Mutating a nanobody against a Caldilinea response regulator

How do you cover a hydrophobic patch that is hemmed in by charges of both signs? That was the problem posed by this site on a putative two-component response regulator from Caldilinea. Its helices offered tryptophan, valine, alanine and leucine, but a binder reaching them also had to accommodate the neighbouring arginines and glutamates.

The target sequence, possibly one domain of the protein: MASPNKTVLILDADEATRDLYRRGLGQSFTVMTAATEQDAWRIIESAPIDGLVLEPESLEDEAWGFIVRLRALERYRNLPIILCSTLDARRRGAELGATAYLIKPVTPEMLNRTLHNALQAGASLTER

The starting nanobody: EVQLVESGGGLVQAGGSLRLSCVASGIIISNHGMAWYRQPPGNERDWVATIFSSRLFYADSVKGRFTVSRDNAKNTLYLQMNSLEPEDTATYYCWDYRTNIWGQGTLVTVSS

Predicted structure:
Amino acid sequence: MASPNKTVLILDADEATRDLYRRGLGQSFTVMTAATEQDAWRIIESAPIDGLVLEPESLEDEAWGFIVRLRALERYRNLPIILCSTLDARRRGAELGATAYLIKPVTPEMLNRTLHNALQAGASLTER
Amino acid sequence: EVQLVESGGGLVQAGGSLRLSCVASGIIISNHGMAWYRQPPGNERDWVATIFSSRLFYADSVKGRFTVSRDNAKNTLYLQMNSLEPEDTATYYCWDYRTNIWGQGTLVTVSS
């Protein structure tokens, strides 16, 4: 029950979604949320994160540039990134090494499972 | 097996140009985001440029001087470096976002 609290950043422009995920994931993770790219960078610069959940639509045309620039930081080159979006972004997510792609609607339970798998897979080679 | 092999490095005077190549095997380069990094002597690796689909991204320090491109038929990533400065001296690496594989690096030395 009390696993080490990994820090997850939720980047989603929708307040209701951020609140839902904060409450649903808070027992398993330290959850930080951002509505904009600017807020996300402030958080990342102030504290390390262990995973990112990104809705690409919340950054409009800049979602892929955000991932590129995040991975340009050595600390985050291999950061687990989960995309929550429509089907059209799946291929582009894979090209930039996204860990998982979830098709909305995404429940907190589904996201929690995906995060556990992604953060465990980063530490384990037996998840093949 | 995925391999990335850089070439084209060497000694050049400030103001000069070089073109680096990164030949990929074991992947189809057009299905991958690809990047150039550089490691100056005694320093950490710094991101230089990324090509992803038709989009190009550059570090501020190289914008307007460097151009990343690829030739899908040759499965090769390129970095055209113009107006070189001594601060560009580094070992240059290509990197694949999708597989997290690095090349072996090619040394560029810019003399004043």

All structures and outcomes here were computed, and none was confirmed by experiment. Residues are numbered sequentially along each chain, without an antibody numbering scheme. Each step was made on the current lead, meaning the best design up to that point.

Step 1. Introduced into the starting binder, S53T was a predicted setback for binding. In CDR2, S53 had hydrogen-bonded to target E95, whereas threonine only grazed target R92 and E95. Threonine keeps the hydroxyl, so its extra methyl may have made the bonding geometry harder to reach. The starting design remained the current lead.

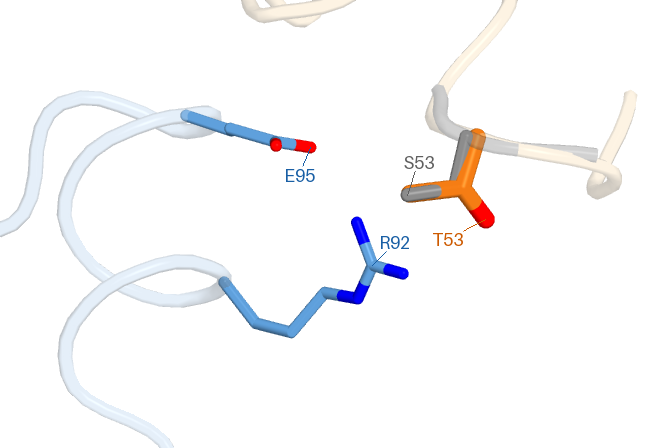
S53T beside target R92 and E95, with the old side chain in gray, the new one in orange and target residues in blue. Throughout, dashed lines are the polar contacts of just the one model drawn; only those that persist from model to model count as bonds in the text.

Step 2. For modelled binding, S30Y with N31D was very harmful. In CDR1, S30 had brushed target E95 and N31 had hydrogen-bonded to target R91. The variant could not be placed reliably on the target and was dropped. Aspartate might look like a good partner for arginine, but with no dependable structure, its effect could not be separated from that of the bulky tyrosine.

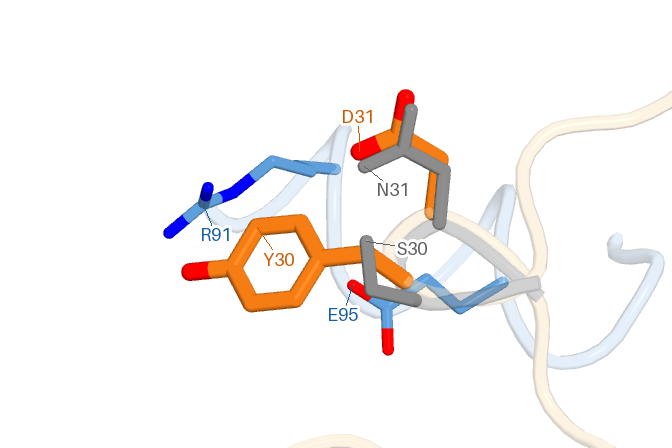
S30Y and N31D with target R91 and E95.

Step 3. Carrying R55L and Y97L, the binder was predicted to bind less readily, and the pair was not kept. CDR2 position 55 traded a hydrogen bond to the backbone of target D61 for packing against target W64, and binder S53 gained a backbone hydrogen bond to target E95. In CDR3, Y97 had rested against target R71 and L96, but leucine reached only L96. That loss may have outweighed the gains.

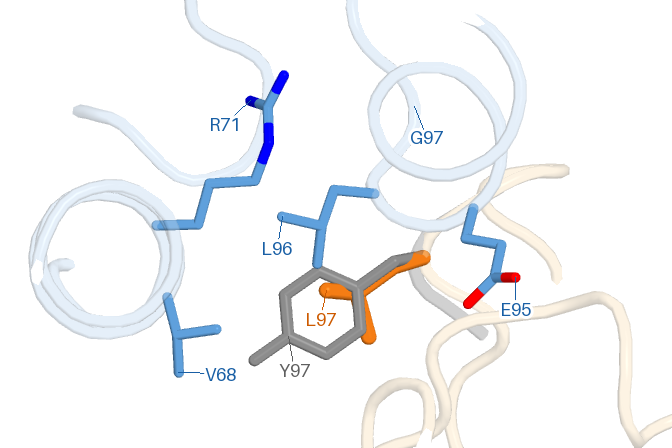
Y97L with target V68, R71, E95 and L96.

Step 4. The binder with N31Y and G33M was expected to bind far less avidly than the current lead. Before, N31 had bonded to target R91, and G33, also in CDR1, had made a backbone-to-backbone hydrogen bond with target E95. Afterwards no credible complex emerged, and the variant was discarded. Closely paired backbones can leave little room for a side chain, so methionine was a plausible culprit, although it was not tested alone.

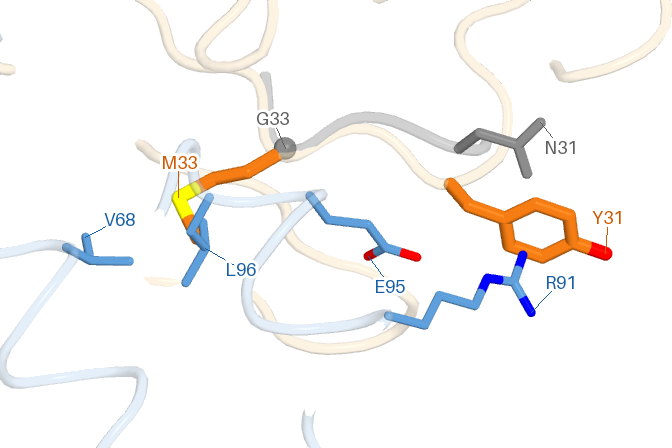
N31Y and G33M laid onto the earlier design's pose, near target R91, E95 and L96.

Step 5. Benchmarked against the current lead, the N31R and Y97L variant ranked far lower for predicted binding. It replaced the asparagine that bonded to target R91 and the ring that lay against target R71 and L96, and its position on the target was uncertain. Y97L had now appeared in two losing pairs, which cast suspicion on it without settling the matter. Neither mutation was carried forward from this step.

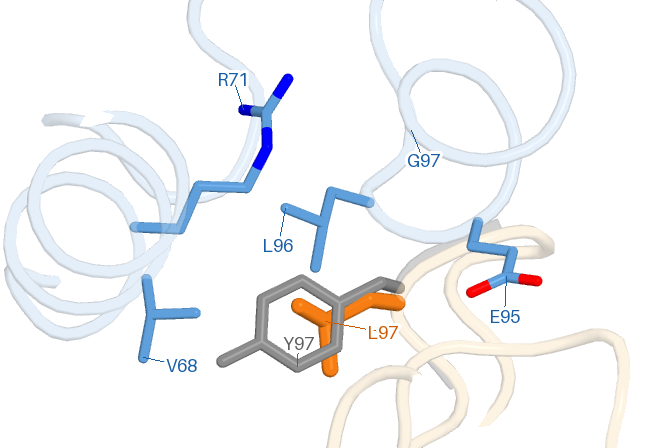
Y97L among target R71, E95, L96 and G97.

Step 6. Introduced together, S53L and F57Y were a computed setback, so the starting design stayed in place. Leucine packed against target R92 but gave up the serine's hydrogen bond to target E95, and binder N31 lost its bond to target R91. At CDR2 position 57, tyrosine covered target G65 and V68 just as phenylalanine had. As in step 1, the missing bond at position 53 seemed the likelier cost.

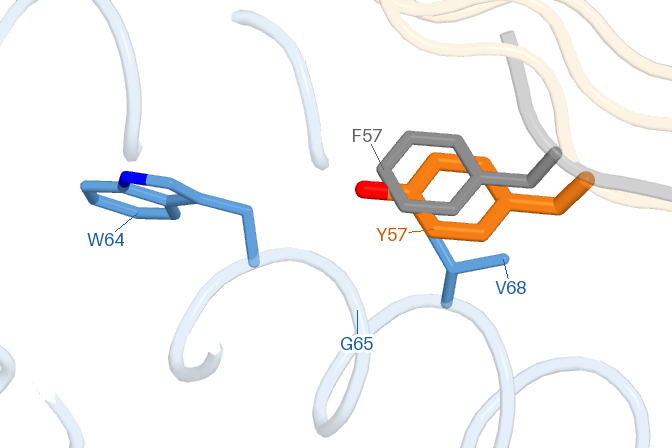
F57Y with target W64, G65 and V68.

Step 7. For predicted binding, N100K was beneficial, and this variant became the current lead. The CDR3 asparagine had hydrogen-bonded to N78 in a target loop. Lysine packed against that residue instead, while bringing its positive charge near target R71. Its long aliphatic stem may have offered enough packing to offset the repulsion, but the contacts did not clearly explain the gain.

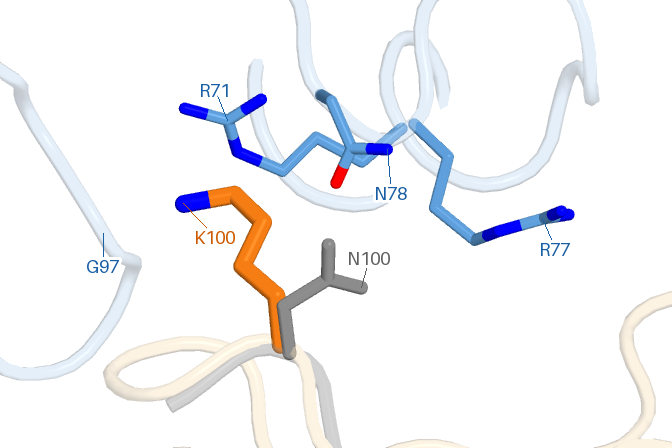
N100K with target R71, R77 and N78.

Step 8. With H32F and R98L, the binder was predicted to bind much less readily, and the pair was rejected. H32 in CDR1 had made only glancing contact with target E95, while R98 in CDR3 had leaned on target A94. The variant had no trustworthy binding geometry. Replacing polar side chains with hydrophobic ones near a glutamate could be unfavorable, but neither mutation could be singled out.

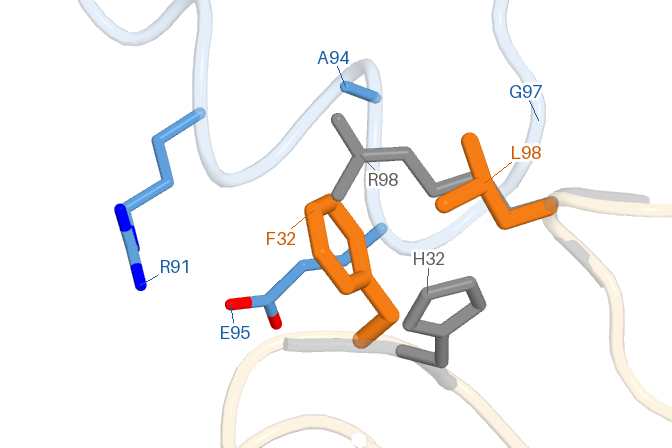
H32F and R98L laid onto the earlier design's pose, near target R91, A94 and E95.

Step 9. The binder with K100H was expected to bind about as avidly as the current lead. Histidine kept the packing against target N78, added a hydrogen bond to it and removed the like-charge pairing with target R71. This tidier-looking chemistry brought no clear advantage, suggesting that the packing shared by lysine and histidine was what mattered. K100 was retained.

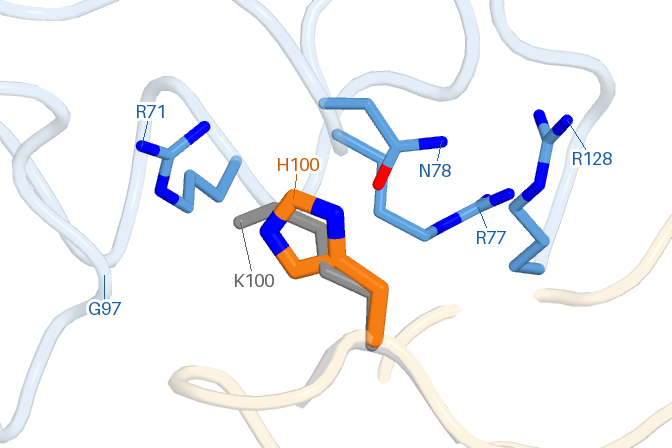
K100H with target R71, R77 and N78.

Step 10. Against the current lead, the F52Y and Y97W variant ranked far lower for computed binding and was set aside. F52 in CDR2 had nestled among target W64, R92, E95 and L96, while Y97 had met target R71 and L96. Both mutations enlarged aromatic side chains around the same leucine. Crowding was a reasonable guess, but there was no reliable complex in which to check it.

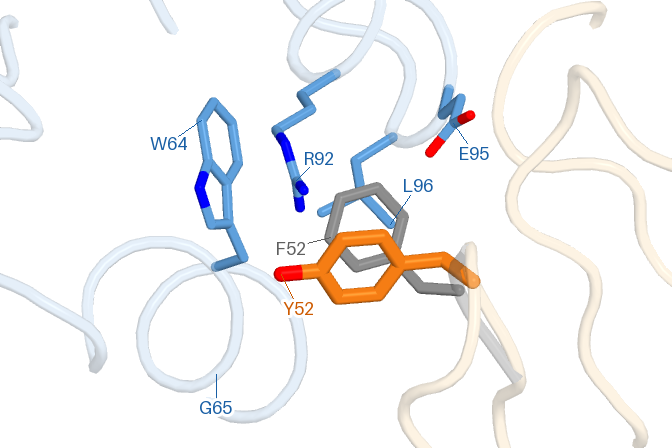
F52Y with target W64, R92, E95 and L96.

Step 11. Introduced into the current lead, F52W and W95D were a large predicted setback, and neither was kept. A bigger ring replaced the phenylalanine beside target W64 and L96, and a short acid replaced the CDR3 tryptophan that lay against target R77. No convincing arrangement was found. Aspartate can pair with arginine, but it lacks the broad face that tryptophan offers, so either mutation could have done the damage.

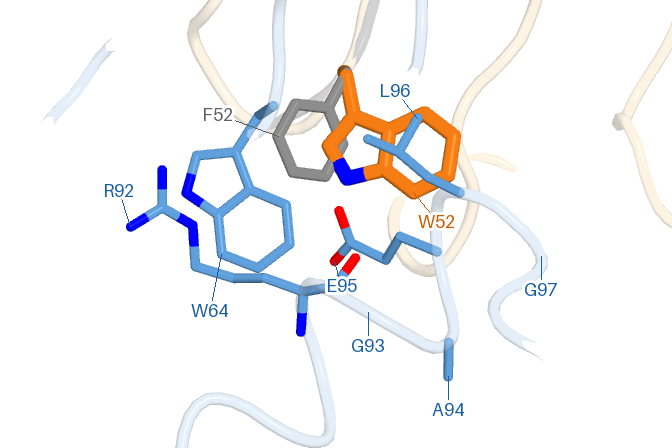
F52W laid onto the earlier design's pose, among target W64, R92, E95 and L96.

Step 12. For modelled binding, H32R with Y97F was very harmful, and the current lead stood. Position 32 still only skimmed target E95, and phenylalanine still packed against target R71 and L96, although binder R98 lost contact with target A94. These small shifts did not account for so large a drop. The missing tyrosine hydroxyl and the added arginine both remained suspects.

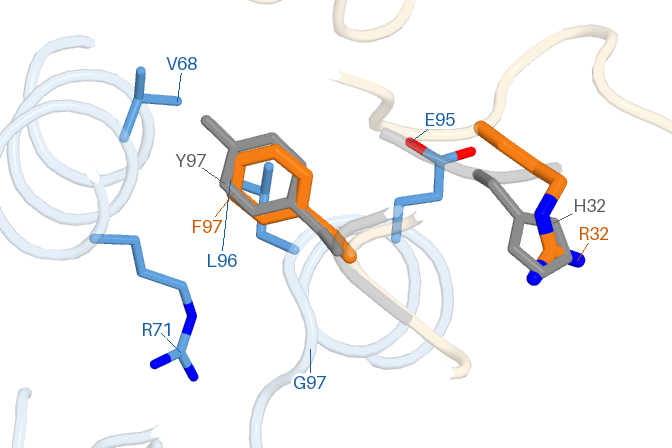
H32R and Y97F with target R71, E95 and L96.

Step 13. Given T50I and R98P, the binder was predicted to bind far less readily, and the variant was dropped. In CDR2, isoleucine kept the threonine's contact with target V68 and added A72, while position 98 shifted from target A94 to E95. Binder Y37, F52 and W95 picked up contacts with target A72, V68 and N78, respectively, but binder W47 left target V68 and binder K100 left target R71 and N78. Proline restricts the backbone and may have reshaped CDR3, though the isoleucine could also have shifted the fit.

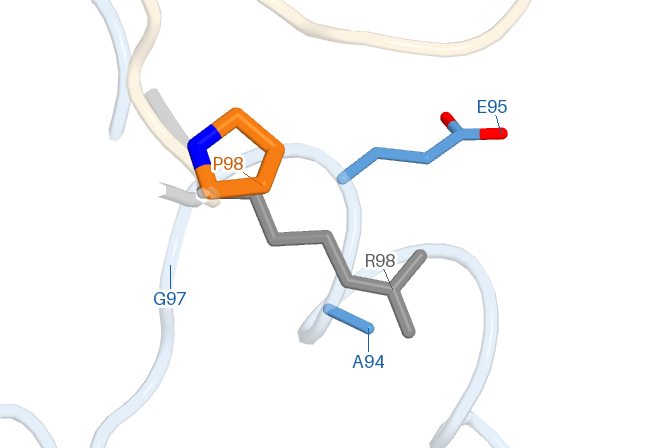
R98P with target A94, E95 and G97.

Step 14. The binder with G33A and R98K was expected to bind less avidly than the current lead and was not adopted. Alanine preserved the backbone hydrogen bond with target E95 and added packing against target L96, and lysine took over the arginine's contact with target A94. However, framework W47 lost touch with target V68. Even a methyl group may have nudged the binder, although the lysine could have contributed.

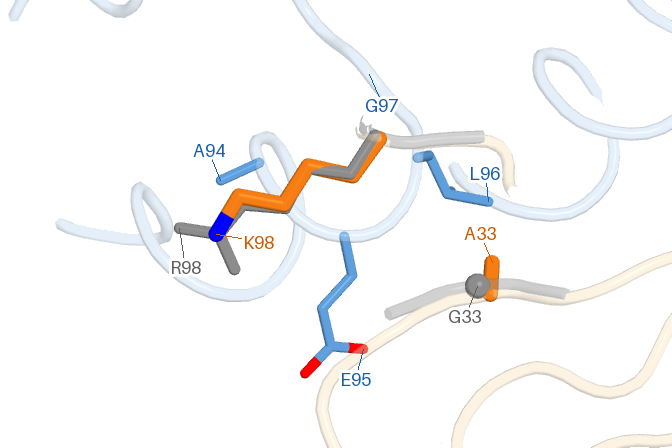
G33A and R98K with target A94, E95 and L96.

Step 15. Compared with the current lead, the S30Y and G33L variant ranked far lower for predicted binding and was discarded. S30 had lightly touched target E95 and G33 had paired with its backbone, but the variant found no well-defined placement. Every replacement of G33 had now lost, the larger ones more heavily. That fitted a shortage of space, though each had come with a second mutation.

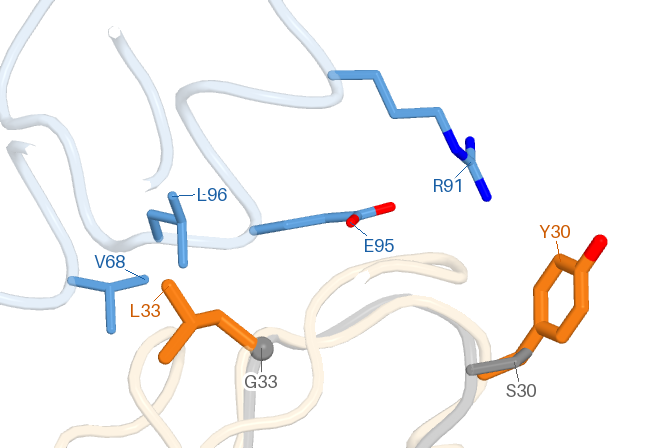
S30Y and G33L laid onto the earlier design's pose, near target R91, E95 and L96.

Step 16. Introduced together, N31R and R55L were a predicted improvement, and they joined N100K in the current lead. R31 gave up the hydrogen bond to target R91 and only brushed target E95. L55 lost the bond to the backbone of target D61 and had no persistent partner, but the mutation also removed a positive charge from beside target R92. Elsewhere, framework Y37 gained a hydrogen bond to target R77, and binder S53 gained a backbone one to target E95. Relieved repulsion and these new bonds may explain the gain. Each mutation had earlier lost alongside Y97L, a reminder that a losing pair does not condemn both members.

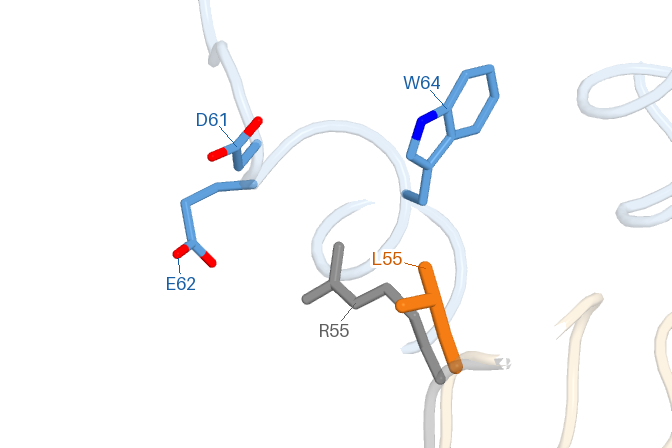
R55L with target D61, E62 and W64.

Step 17. For computed binding, Y97I was very harmful, so tyrosine stayed. Like leucine in step 3, isoleucine held on to target L96 but no longer reached target R71. Binder F52 also exchanged contact with target E95 for V68. This single mutation isolated position 97 and suggested that a branched aliphatic group could not span the same surface. Aromaticity alone might not suffice either, since the pairs containing phenylalanine or tryptophan there had also lost.

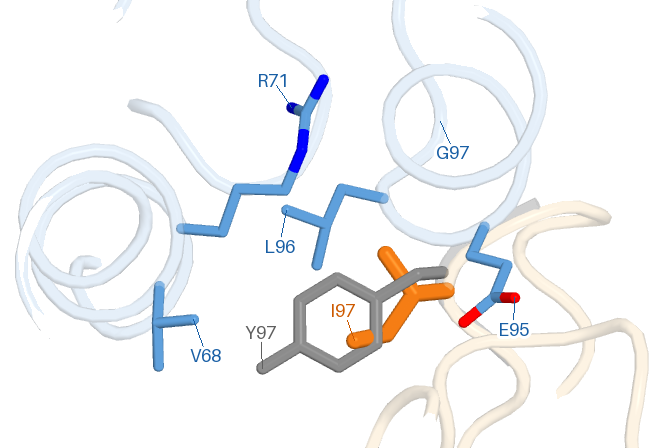
Y97I with target V68, R71, E95 and L96.

Step 18. With F52A and S54D, the binder was predicted to bind more readily, and both mutations were kept. Alanine retained only target L96 from the phenylalanine's broad footprint. CDR2 position 54, previously without a lasting contact, now formed a salt bridge with target R92. Binder L55 also settled against that arginine, while binder S53 lost its backbone bond to target E95. Removing the ring may have opened access to target R92, but neither mutation was tested alone.

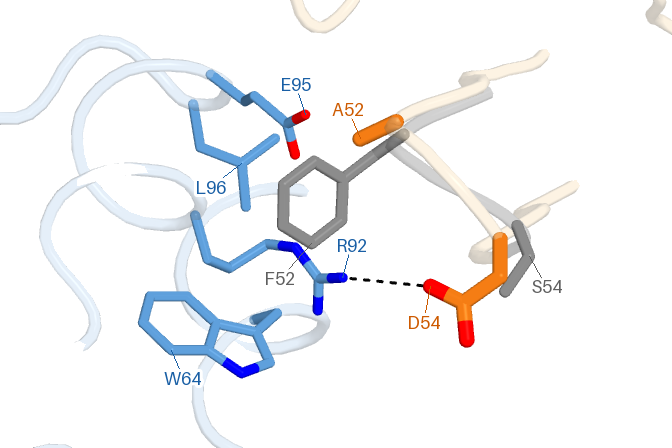
F52A and S54D with target W64, R92, E95 and L96.

The best design overall came from step 18 and carried N31R, F52A, S54D, R55L and N100K. It ranked far above the starting nanobody for predicted binding, and its interface was modelled with confidence.

Its sequence: EVQLVESGGGLVQAGGSLRLSCVASGIIISRHGMAWYRQPPGNERDWVATIASDLLFYADSVKGRFTVSRDNAKNTLYLQMNSLEPEDTATYYCWDYRTKIWGQGTLVTVSS

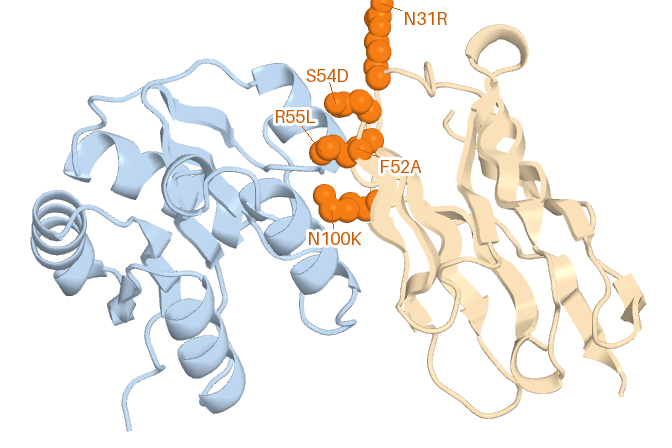
The whole final complex, with the target in pale blue, the binder in pale orange and side chains that differ from the start as orange spheres.

So what did this target want from a binder? The predictions favored tyrosine at binder position 97, spanning target R71 and L96, and small residues facing target E95: glycine at 33 for backbone pairing and serine at 53 for a hydrogen bond. Binder W47, T50 and F57 covered the hydrophobic patch around target V68, while binder Y37, W95 and W102 laid aromatic surfaces against target R77. Those roles rested mainly on the modelled structure, since none of these residues was mutated alone.

Near target R92, the predictions favored alanine at 52 together with aspartate at 54, and an uncharged leucine at 55, which arrived with arginine at 31. At binder position 100 they favored a side chain able to pack against target N78, with lysine and histidine doing about equally well. They argued most directly against replacing binder Y97 or S53. With the caution due to paired mutations, they also argued against adding bulk at 30, 33 or 52 and against replacing binder H32, W95 or R98.